An arginine on a β-strand, capable of both salt bridges and packing along its stem, marks the site on this Sphingopyxis nuclease where an antibody Fv is modelled. All structures and outcomes here are computed, with each design assessed at its predicted interface, and none is measured.

Target sequence: MRDSVEAQRSDCSRIVVHDGDTFRCGGMKVRLVAASGPVDAPEFDTSPRCEADRDGWCDQDLAERARNWLDDMLSGGPVQLNCTGSDRYGRALCRASVNGRDAGDALVAEGFAKIEDRWR

Starting Fv: VH: EVQLVESGGGLVQPGGSLRLSCAASGFTISGYAMHWVRQAPGKGLEWVAATYGSVNITTYADSVKGRFTISADTSKNTAYLQMNSLRAEDTAVYYCARQSDDDTFEFDYWGQGTLVTVSS VL: DIQMTQSPSSLSASVGDRVTITCRASQSVGDELAWYQQKPGKAPKLLIYSASTLQSGVPSRFSGSRSGTDFTLTISSLQPEDFATYYCQQYYAIPTFGQGTKVEIK

Predicted structure:
Amino acid sequence: MRDSVEAQRSDCSRIVVHDGDTFRCGGMKVRLVAASGPVDAPEFDTSPRCEADRDGWCDQDLAERARNWLDDMLSGGPVQLNCTGSDRYGRALCRASVNGRDAGDALVAEGFAKIEDRWR
Amino acid sequence: EVQLVESGGGLVQPGGSLRLSCAASGFTISGYAMHWVRQAPGKGLEWVAATYGSVNITTYADSVKGRFTISADTSKNTAYLQMNSLRAEDTAVYYCARQSDDDTFEFDYWGQGTLVTVSS
Amino acid sequence: DIQMTQSPSSLSASVGDRVTITCRASQSVGDELAWYQQKPGKAPKLLIYSASTLQSGVPSRFSGSRSGTDFTLTISSLQPEDFATYYCQQYYAIPTFGQGTKVEIK
Repeated sequence: MRDSVEAQRSDCSRIVVHDGDTFRCGGMKVRLVAASGPVDAPEFDTSPRCEADRDGWCDQDLAERARNWLDDMLSGGPVQLNCTGSDRYGRALCRASVNGRDAGDALVAEGFAKIEDRWR
Repeated sequence: EVQLVESGGGLVQPGGSLRLSCAASGFTISGYAMHWVRQAPGKGLEWVAATYGSVNITTYADSVKGRFTISADTSKNTAYLQMNSLRAEDTAVYYCARQSDDDTFEFDYWGQGTLVTVSS
Repeated sequence: DIQMTQSPSSLSASVGDRVTITCRASQSVGDELAWYQQKPGKAPKLLIYSASTLQSGVPSRFSGSRSGTDFTLTISSLQPEDFATYYCQQYYAIPTFGQGTKVEIK
């Protein structure tokens, strides 16, 4: 039986997007990395970082838009990952691309994320 | 029928090493995240390590980092936990567990466990 | 790490009783919480995932609910096979478990 379409295989059997910098790829939680380092997305009001005057990037509207934008992008085709380690929360640190477009770089370019301060 | 069978437990002196095996049947381990969870006698459950077979990433609890190595051999459909520099506090029943490959990441199947006793 | 504080640590109950066990997360874990049942000498068995979704093959007398960072496991009418220890576990971050609740025969 021949393939009906010759396409890249996804590294993720299933995608669940949590917010603008974190998604699950199969059984693995991924922290999105751009060319310059890990990205930091706006936090939801319910985030621990936004309770009691935390100094997170707290913006419910932008957080929802970032999550939805990332979800749309990762749904656009097979996801390719390049992972180099994990953080202290157990998330894999990965570059992610769909159809040749890097998701971390794209999120930063669209204003939905920024490079984490200690990586600049 | 999904089954996980642990082996390789036993009595070992502090500073010693053991290698645990988790033989899987009824599914192919390469498609799943595999975990080790331990339970000291009369105590609760403690997560130890995970391997994410699709992207070759591993994560460890701080208590075992640098001493334990999780791995998998897909040709034998078996996961392993190499335990080095063992300490008395590593005494426990060690379970292997499969992480669900749905959009939820609970442990849906567990083995029967294998006892490791670290005592001089 | 996210601490899961489970209460009570033990309880005594009779067949037919309604049993309620609670678990509090030290920070938000969303709905990423599971409940397990463990009998002596046996491996844990999954009961509930996503805070409130019943695993296939688990009796409907088991239910789960969430209010913020507080999670509840309820057994509506305790059966003889339900005497066991119950653990909550968050999978939002590095997995952590509650300390367990032992349900004993009164």

H: and L: denote the binder's heavy and light chains, and unprefixed residues belong to the target. Numbering is sequential along each chain.

## Step 1: H:Ala33

The mutation is H:alanine 33 to tyrosine, at a CDR-H1 position that grazes Gly27. The variant's predicted engagement with the target fades sharply. No reliable pose emerges, possibly because the rigid ring needs more room than this spot offers. The starting design remains the running best.

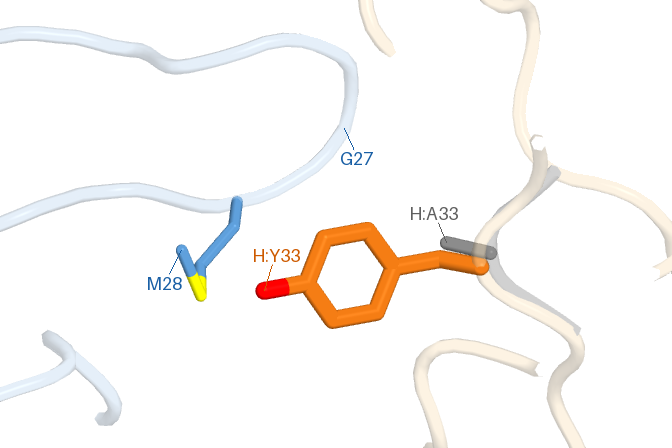
H:alanine 33 to tyrosine near Gly27 and Met28, with the old side chain gray, the new one orange and target residues blue. Only one of the repeated predictions is pictured each time, with dashes for its possible hydrogen bonds; the description keeps to bonds found in a majority of the models.

## Step 2: CDR-H2 and CDR-H3

The mutations are H:tyrosine 52 to phenylalanine, H:valine 55 to leucine, H:aspartate 101 to asparagine and H:phenylalanine 105 to tyrosine. H:Tyr52 rests on Gly27 and Met28, H:Val55 on Met28, and H:Phe105 on Arg24 and Gly27, while H:Asp101 brushes Arg14. The binder is now expected to bind less readily, and the set is dropped. Its pose is uncertain, and no single mutation can be blamed.

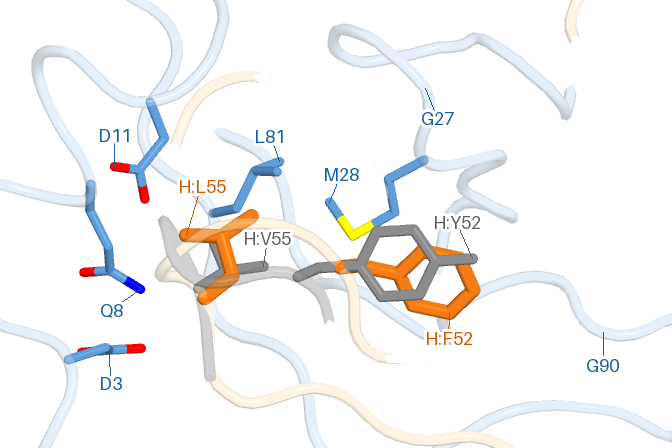
H:valine 55 to leucine and H:tyrosine 52 to phenylalanine, with Asp11, Gly27, Met28 and Leu81.

## Step 3: Both chains

This step combines H:alanine 33 to glycine, H:threonine 58 to tyrosine, H:phenylalanine 105 to leucine and L:glutamine 27 to methionine. H:Ala33 skims Gly27 and L:Gln27 skims Pro48; H:Thr58 has no lasting contact, and H:Phe105 lies against Arg24 and Gly27. Predicted affinity holds about steady, so the running best stands.

In a shifted pose, H:Leu105 keeps both contacts and adds Lys29, and H:Asp103 gains a backbone hydrogen bond with Arg24. The other new residues make no lasting contact. A ring at H:105 appears dispensable.

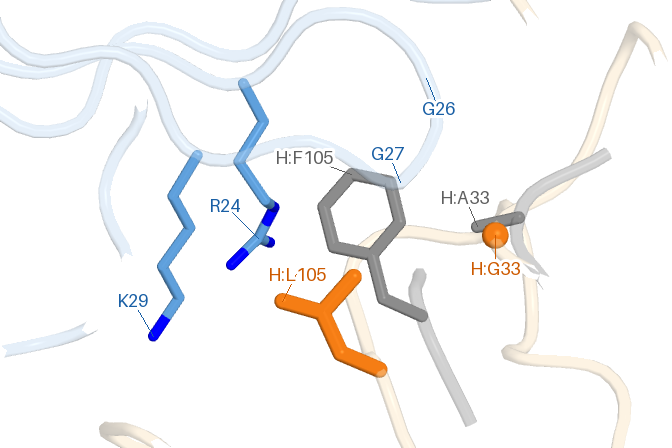
H:phenylalanine 105 to leucine and H:alanine 33 to glycine, with Arg24, Gly26, Gly27 and Lys29.

## Step 4: L:Glu32

L:glutamate 32 to lysine reverses the charge of a CDR-L1 residue that forms a salt bridge with Arg24. Modelled engagement weakens, and the glutamate stays. The variant cannot be placed with confidence, but a lysine facing Arg24 would likely turn attraction into repulsion.

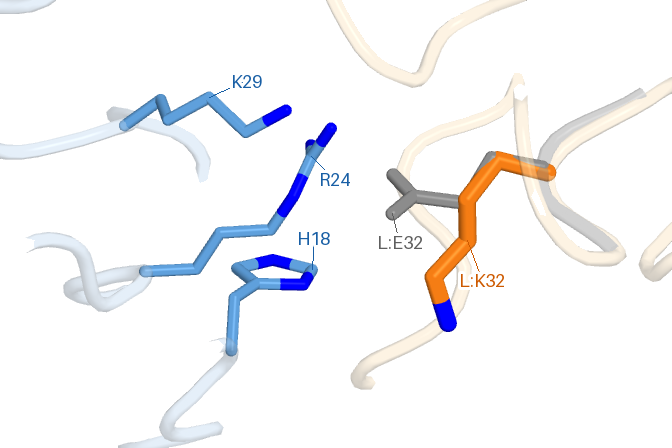
L:glutamate 32 to lysine, with His18, Arg24 and Lys29.

## Step 5: H:Asp103

H:aspartate 103 to tryptophan replaces a CDR-H3 residue that pairs with Arg14 and leans on Val16. The binder is predicted to bind less readily, and the mutation is discarded. No dependable pose is found; the indole's bulk, the lost charge or both may be responsible.

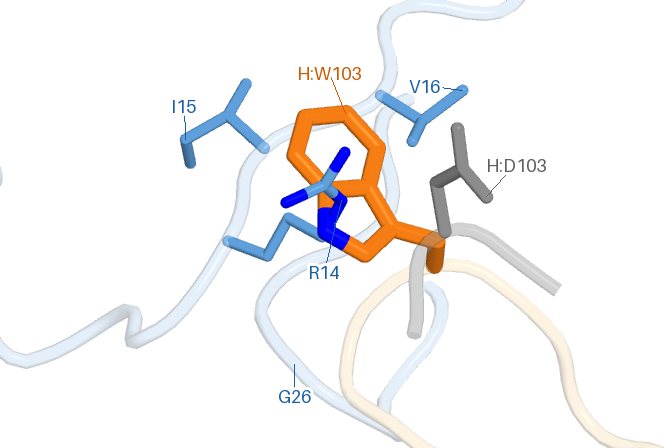
H:aspartate 103 to tryptophan, with Arg14, Ile15, Val16 and Gly26.

## Step 6: H:Asp101

H:aspartate 101 to threonine alters a residue in only glancing contact with Arg14. Computed affinity is essentially unchanged, and the mutation is not carried forward.

The pose shifts, and H:Thr101 makes a backbone hydrogen bond with Arg14 and meets Gly26. H:Asp102 gains a salt bridge with Arg14, H:Thr104 a backbone hydrogen bond with Arg24, and H:Phe105 a contact with His18, while H:Tyr52 leaves Gly27. The neighboring aspartates probably make this charge expendable.

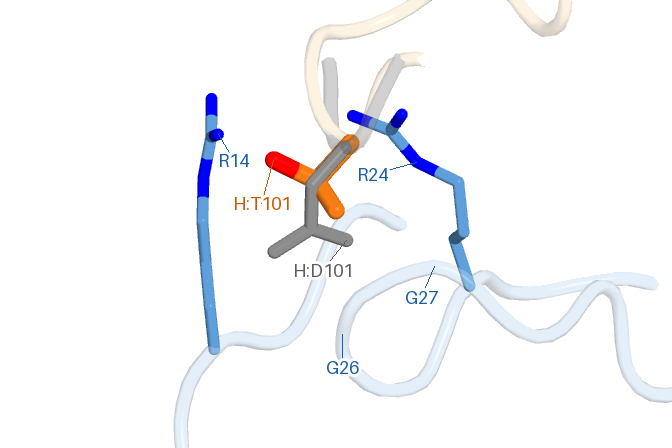
H:aspartate 101 to threonine, with Arg14, Arg24, Gly26 and Gly27.

## Step 7: H:Tyr52

H:tyrosine 52 to isoleucine changes the CDR-H2 residue covering Gly27 and Met28. Predicted engagement falls steeply, and the tyrosine stays. No convincing pose results. A short, branched side chain probably cannot replace a flat ring against glycine's exposed backbone, and it offers no hydroxyl.

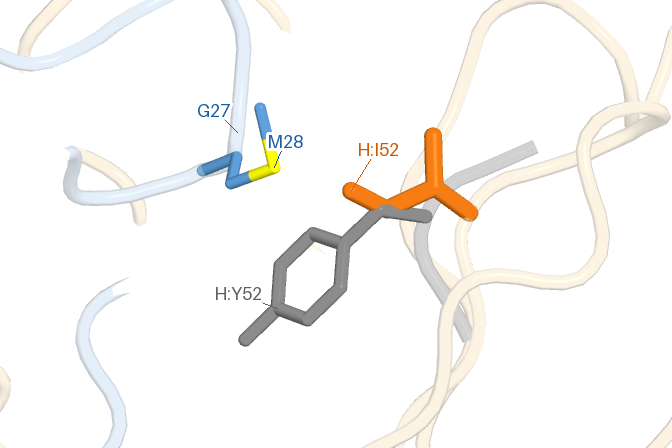
H:tyrosine 52 to isoleucine, with Gly27 and Met28.

## Step 8: Both chains

The mutations are H:tyrosine 52 to phenylalanine, H:aspartate 102 to asparagine, L:serine 28 to alanine and L:tyrosine 92 to arginine. H:Tyr52 covers Gly27 and Met28, H:Asp102 grazes Arg14, L:Ser28 grazes Pro48, and L:Tyr92 has a backbone hydrogen bond with Lys29. The binder is expected to bind far less readily, and none is kept.

The pose is unresolved. Lost hydroxyls or added positive charge beside a basic patch could contribute, but these effects cannot be separated.

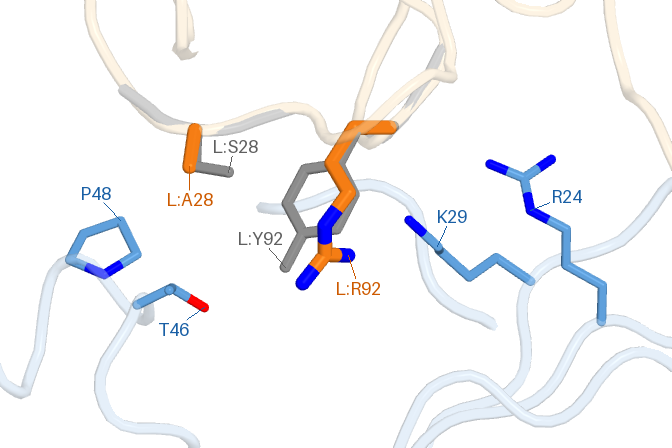
L:tyrosine 92 to arginine and L:serine 28 to alanine, with Arg24, Lys29, Thr46 and Pro48.

## Step 9: H:Ser54

H:serine 54 to leucine enlarges a CDR-H2 residue that just reaches Asp11. Predicted affinity rises, and this variant becomes the running best.

H:Leu54 lies against Arg14 and Gly26, and H:Ile57 gains Ser10. The leucine likely covers nonpolar surface beyond serine's reach, outweighing the loss of contacts between H:Val55 and Met28, H:Ile57 and Cys83, and L:Ile94 and the Tyr89 side of the site, where packing is reduced.

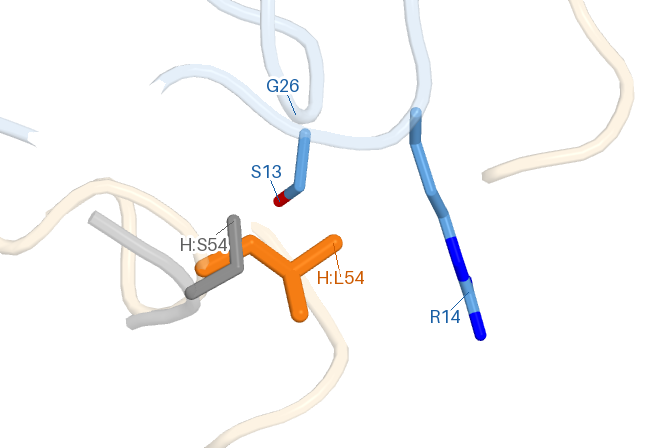
H:serine 54 to leucine, with Ser13, Arg14 and Gly26.

## Step 10: CDR-H2 and CDR-H3

This step joins H:tyrosine 52 to alanine, H:asparagine 56 to glutamate, H:glutamine 99 to threonine and H:phenylalanine 105 to tryptophan. H:Tyr52 covers Gly27 and Met28, and H:Asn56 brushes Gln8 and Ser10. H:Gln99 hydrogen-bonds to the Gly27 backbone, and H:Phe105 contacts Val16, Arg24 and Gly27. Modelled engagement fades markedly, and the set is dropped.

In a shifted pose, H:Ala52 keeps only Met28, H:Glu56 has no lasting contact, H:Thr99 merely grazes Gly27, and H:Trp105 moves to Lys29. H:Leu54 loses Arg14 and Gly26. New light-chain contacts with Glu51 and Pro48 apparently cannot offset the loosened hold around Gly27.

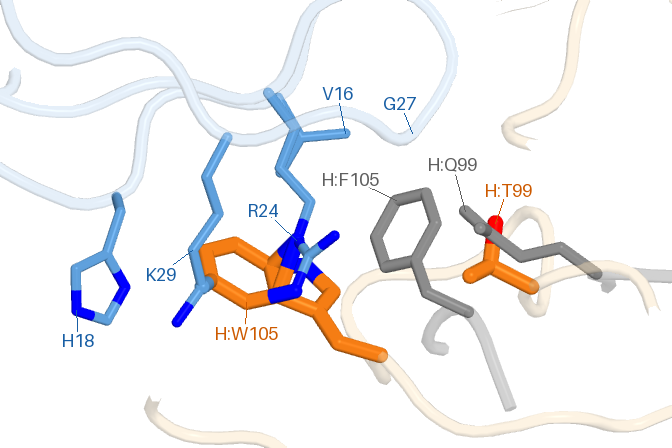
H:phenylalanine 105 to tryptophan and H:glutamine 99 to threonine, with Val16, Arg24, Gly27 and Lys29.

## Step 11: Both chains

The mutations are H:aspartate 101 to threonine, H:phenylalanine 105 to isoleucine, L:serine 28 to leucine and L:alanine 93 to valine. In the running best, H:Asp101 forms a salt bridge with Arg14, H:Phe105 contacts Val16, Arg24 and Gly27, L:Ser28 meets Pro48, and L:Ala93 meets Tyr89. The binder is predicted to bind less readily, and the running best stands.

The pose is different. Both light-chain positions keep their partners, H:Thr101 trades the salt bridge for Gly26, and H:Ile105 only skims Arg24. The contacts do not single out a cause.

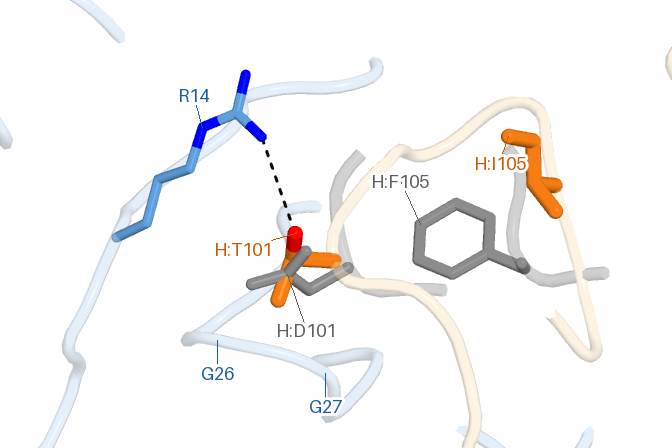
H:aspartate 101 to threonine and H:phenylalanine 105 to isoleucine, with Arg14, Gly26 and Gly27.

## Step 12: CDR-H2 and the light chain

This step combines H:isoleucine 57 to threonine, H:threonine 58 to tyrosine, L:glutamate 32 to glutamine and L:tyrosine 92 to isoleucine. H:Ile57 rests on Gln8, Ser10 and Met28, and H:Thr58 grazes Gln8. L:Glu32 pairs with Arg24 and Lys29, while L:Tyr92 hydrogen-bonds with Lys29 and Arg91. Computed affinity falls sharply, and all four are discarded.

No trustworthy pose emerges. Neutralizing L:Glu32 is a plausible contributor, consistent with step 4, though it is not isolated here.

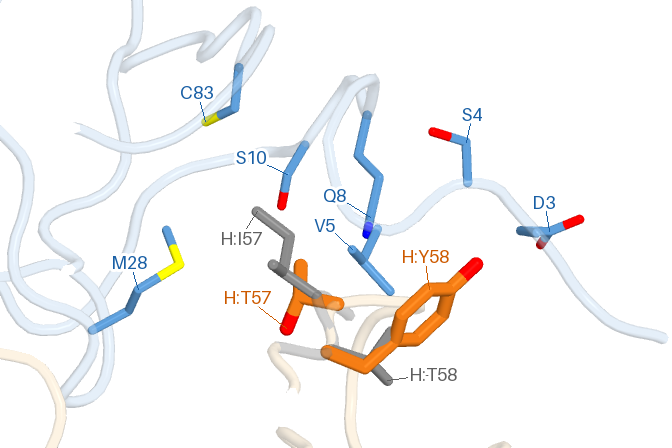
H:isoleucine 57 to threonine and H:threonine 58 to tyrosine, with Gln8, Ser10, Met28 and Cys83.

## Step 13: The heavy-chain loops

The mutations are H:alanine 33 to leucine, H:valine 55 to leucine, H:aspartate 101 to asparagine and H:phenylalanine 105 to tyrosine. H:Ala33 brushes Gly26, and H:Val55 touches Cys25 and has a backbone hydrogen bond with Ser10. H:Asp101 pairs with Arg14, and H:Phe105 contacts Val16, Arg24 and Gly27. Predicted engagement intensifies, and all four enter the running best.

The pose shifts, placing H:Leu33 on Gly27 and Met28, H:Leu55 on Asp11 and Leu81, H:Asn101 on Gly26, and H:Tyr105 on Arg24 and Gly27. H:Tyr52 leaves Gly27 but hydrogen-bonds to the backbone of Asp11 and Ser13, and H:Gly31 also bonds with Ser13. H:Leu54 loses Arg14 and Gly26.

Three of these mutations also appear in step 2. Here they accompany H:Leu33, H:Leu54 and an intact H:Tyr52 hydroxyl, any of which may explain the contrast.

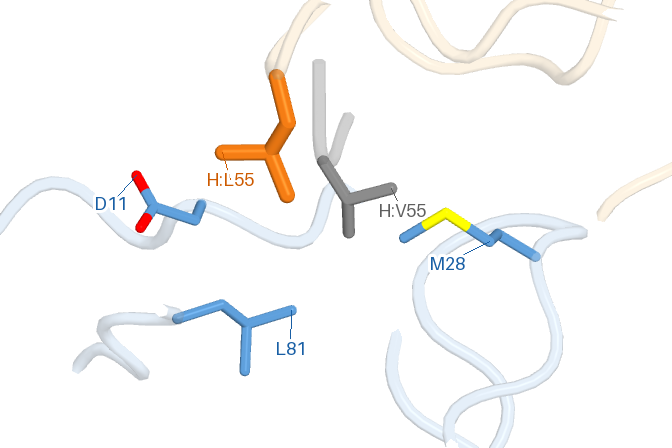
H:valine 55 to leucine, with Asp11, Met28 and Leu81.

## Step 14: L:Ile94

L:isoleucine 94 to leucine alters a CDR-L3 residue that touches Tyr89 and Gly90 and shares a backbone-to-backbone hydrogen bond with Tyr89. The binder is expected to bind much as before, so the isoleucine stays. L:Leu94 stops packing against Tyr89 but keeps Gly90 and the hydrogen bond, which probably matters more than side-chain branching.

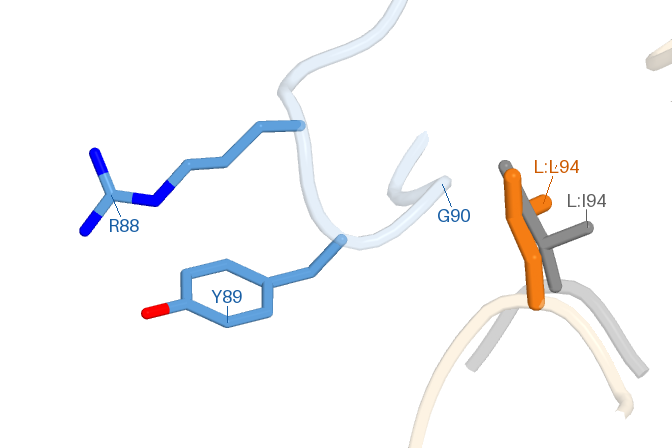
L:isoleucine 94 to leucine, with Arg88, Tyr89 and Gly90.

## Step 15: H:Tyr105

H:tyrosine 105 to glycine removes the ring lying against Arg24 and Gly27. Predicted affinity rises, and this variant becomes the running best.

H:Gly105 only grazes Arg24. H:Leu54 loses Ser13, H:Asp103 loses its salt bridge with Arg14, and L:Ile94 stops packing against Tyr89. These contacts do not explain the gain, although relief of crowding or a more flexible CDR-H3 is possible.

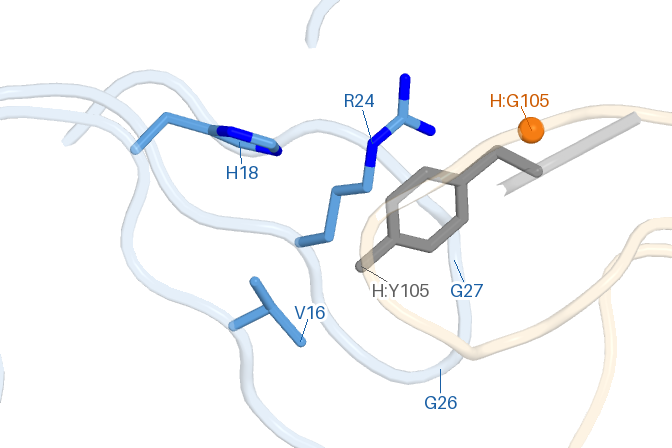
H:tyrosine 105 to glycine, with Val16, His18, Arg24, Gly26 and Gly27.

## The overall best

The step 15 design is the overall best, with a confidently modelled interface and far better predicted binding than the start. It carries H:Leu33, H:Leu54, H:Leu55, H:Asn101 and H:Gly105, and an unchanged light chain.

Final Fv: VH: EVQLVESGGGLVQPGGSLRLSCAASGFTISGYLMHWVRQAPGKGLEWVAATYGLLNITTYADSVKGRFTISADTSKNTAYLQMNSLRAEDTAVYYCARQSNDDTGEFDYWGQGTLVTVSS VL: DIQMTQSPSSLSASVGDRVTITCRASQSVGDELAWYQQKPGKAPKLLIYSASTLQSGVPSRFSGSRSGTDFTLTISSLQPEDFATYYCQQYYAIPTFGQGTKVEIK

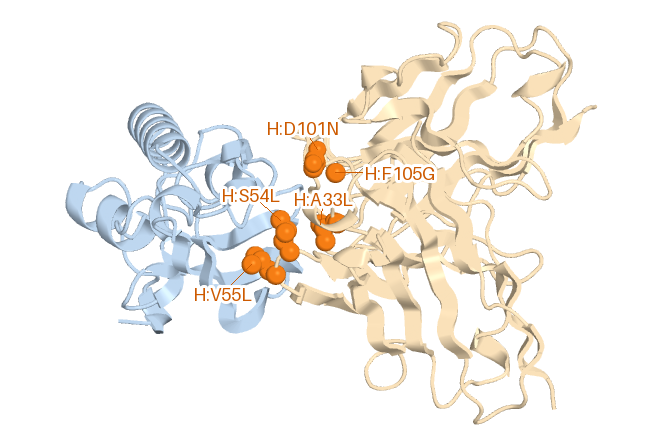
The final complex, with the target pale blue, the binder pale orange and side chains that differ from the start as orange spheres.

## What the target wants

The predictions favor nonpolar cover around Met28 and Leu81, supplied by H:Leu33, H:Leu55 and H:Ile57. They favor tyrosine at H:52, whose ring spans Cys25, Gly26 and Met28 while it hydrogen-bonds to the target backbone; every variant replacing it fares worse. H:Gln99 adds a hydrogen bond to the Gly27 backbone. Leucine at H:54 helps when introduced alone, although its initial contacts do not persist.

The basic residues appear to want acidic partners: L:Glu32 for Arg24 and Lys29, and a CDR-H3 aspartate, finally H:Asp102, for Arg14. CDR-L3 holds Lys29 and Tyr89 through backbone hydrogen bonds, with either isoleucine or leucine serving at L:94. H:101 tolerates a neutral residue, and glycine is preferred to tyrosine at H:105.

The predictions disfavor tyrosine at H:33, tryptophan at H:103, a positive charge at L:32 and loss of the H:52 tyrosine.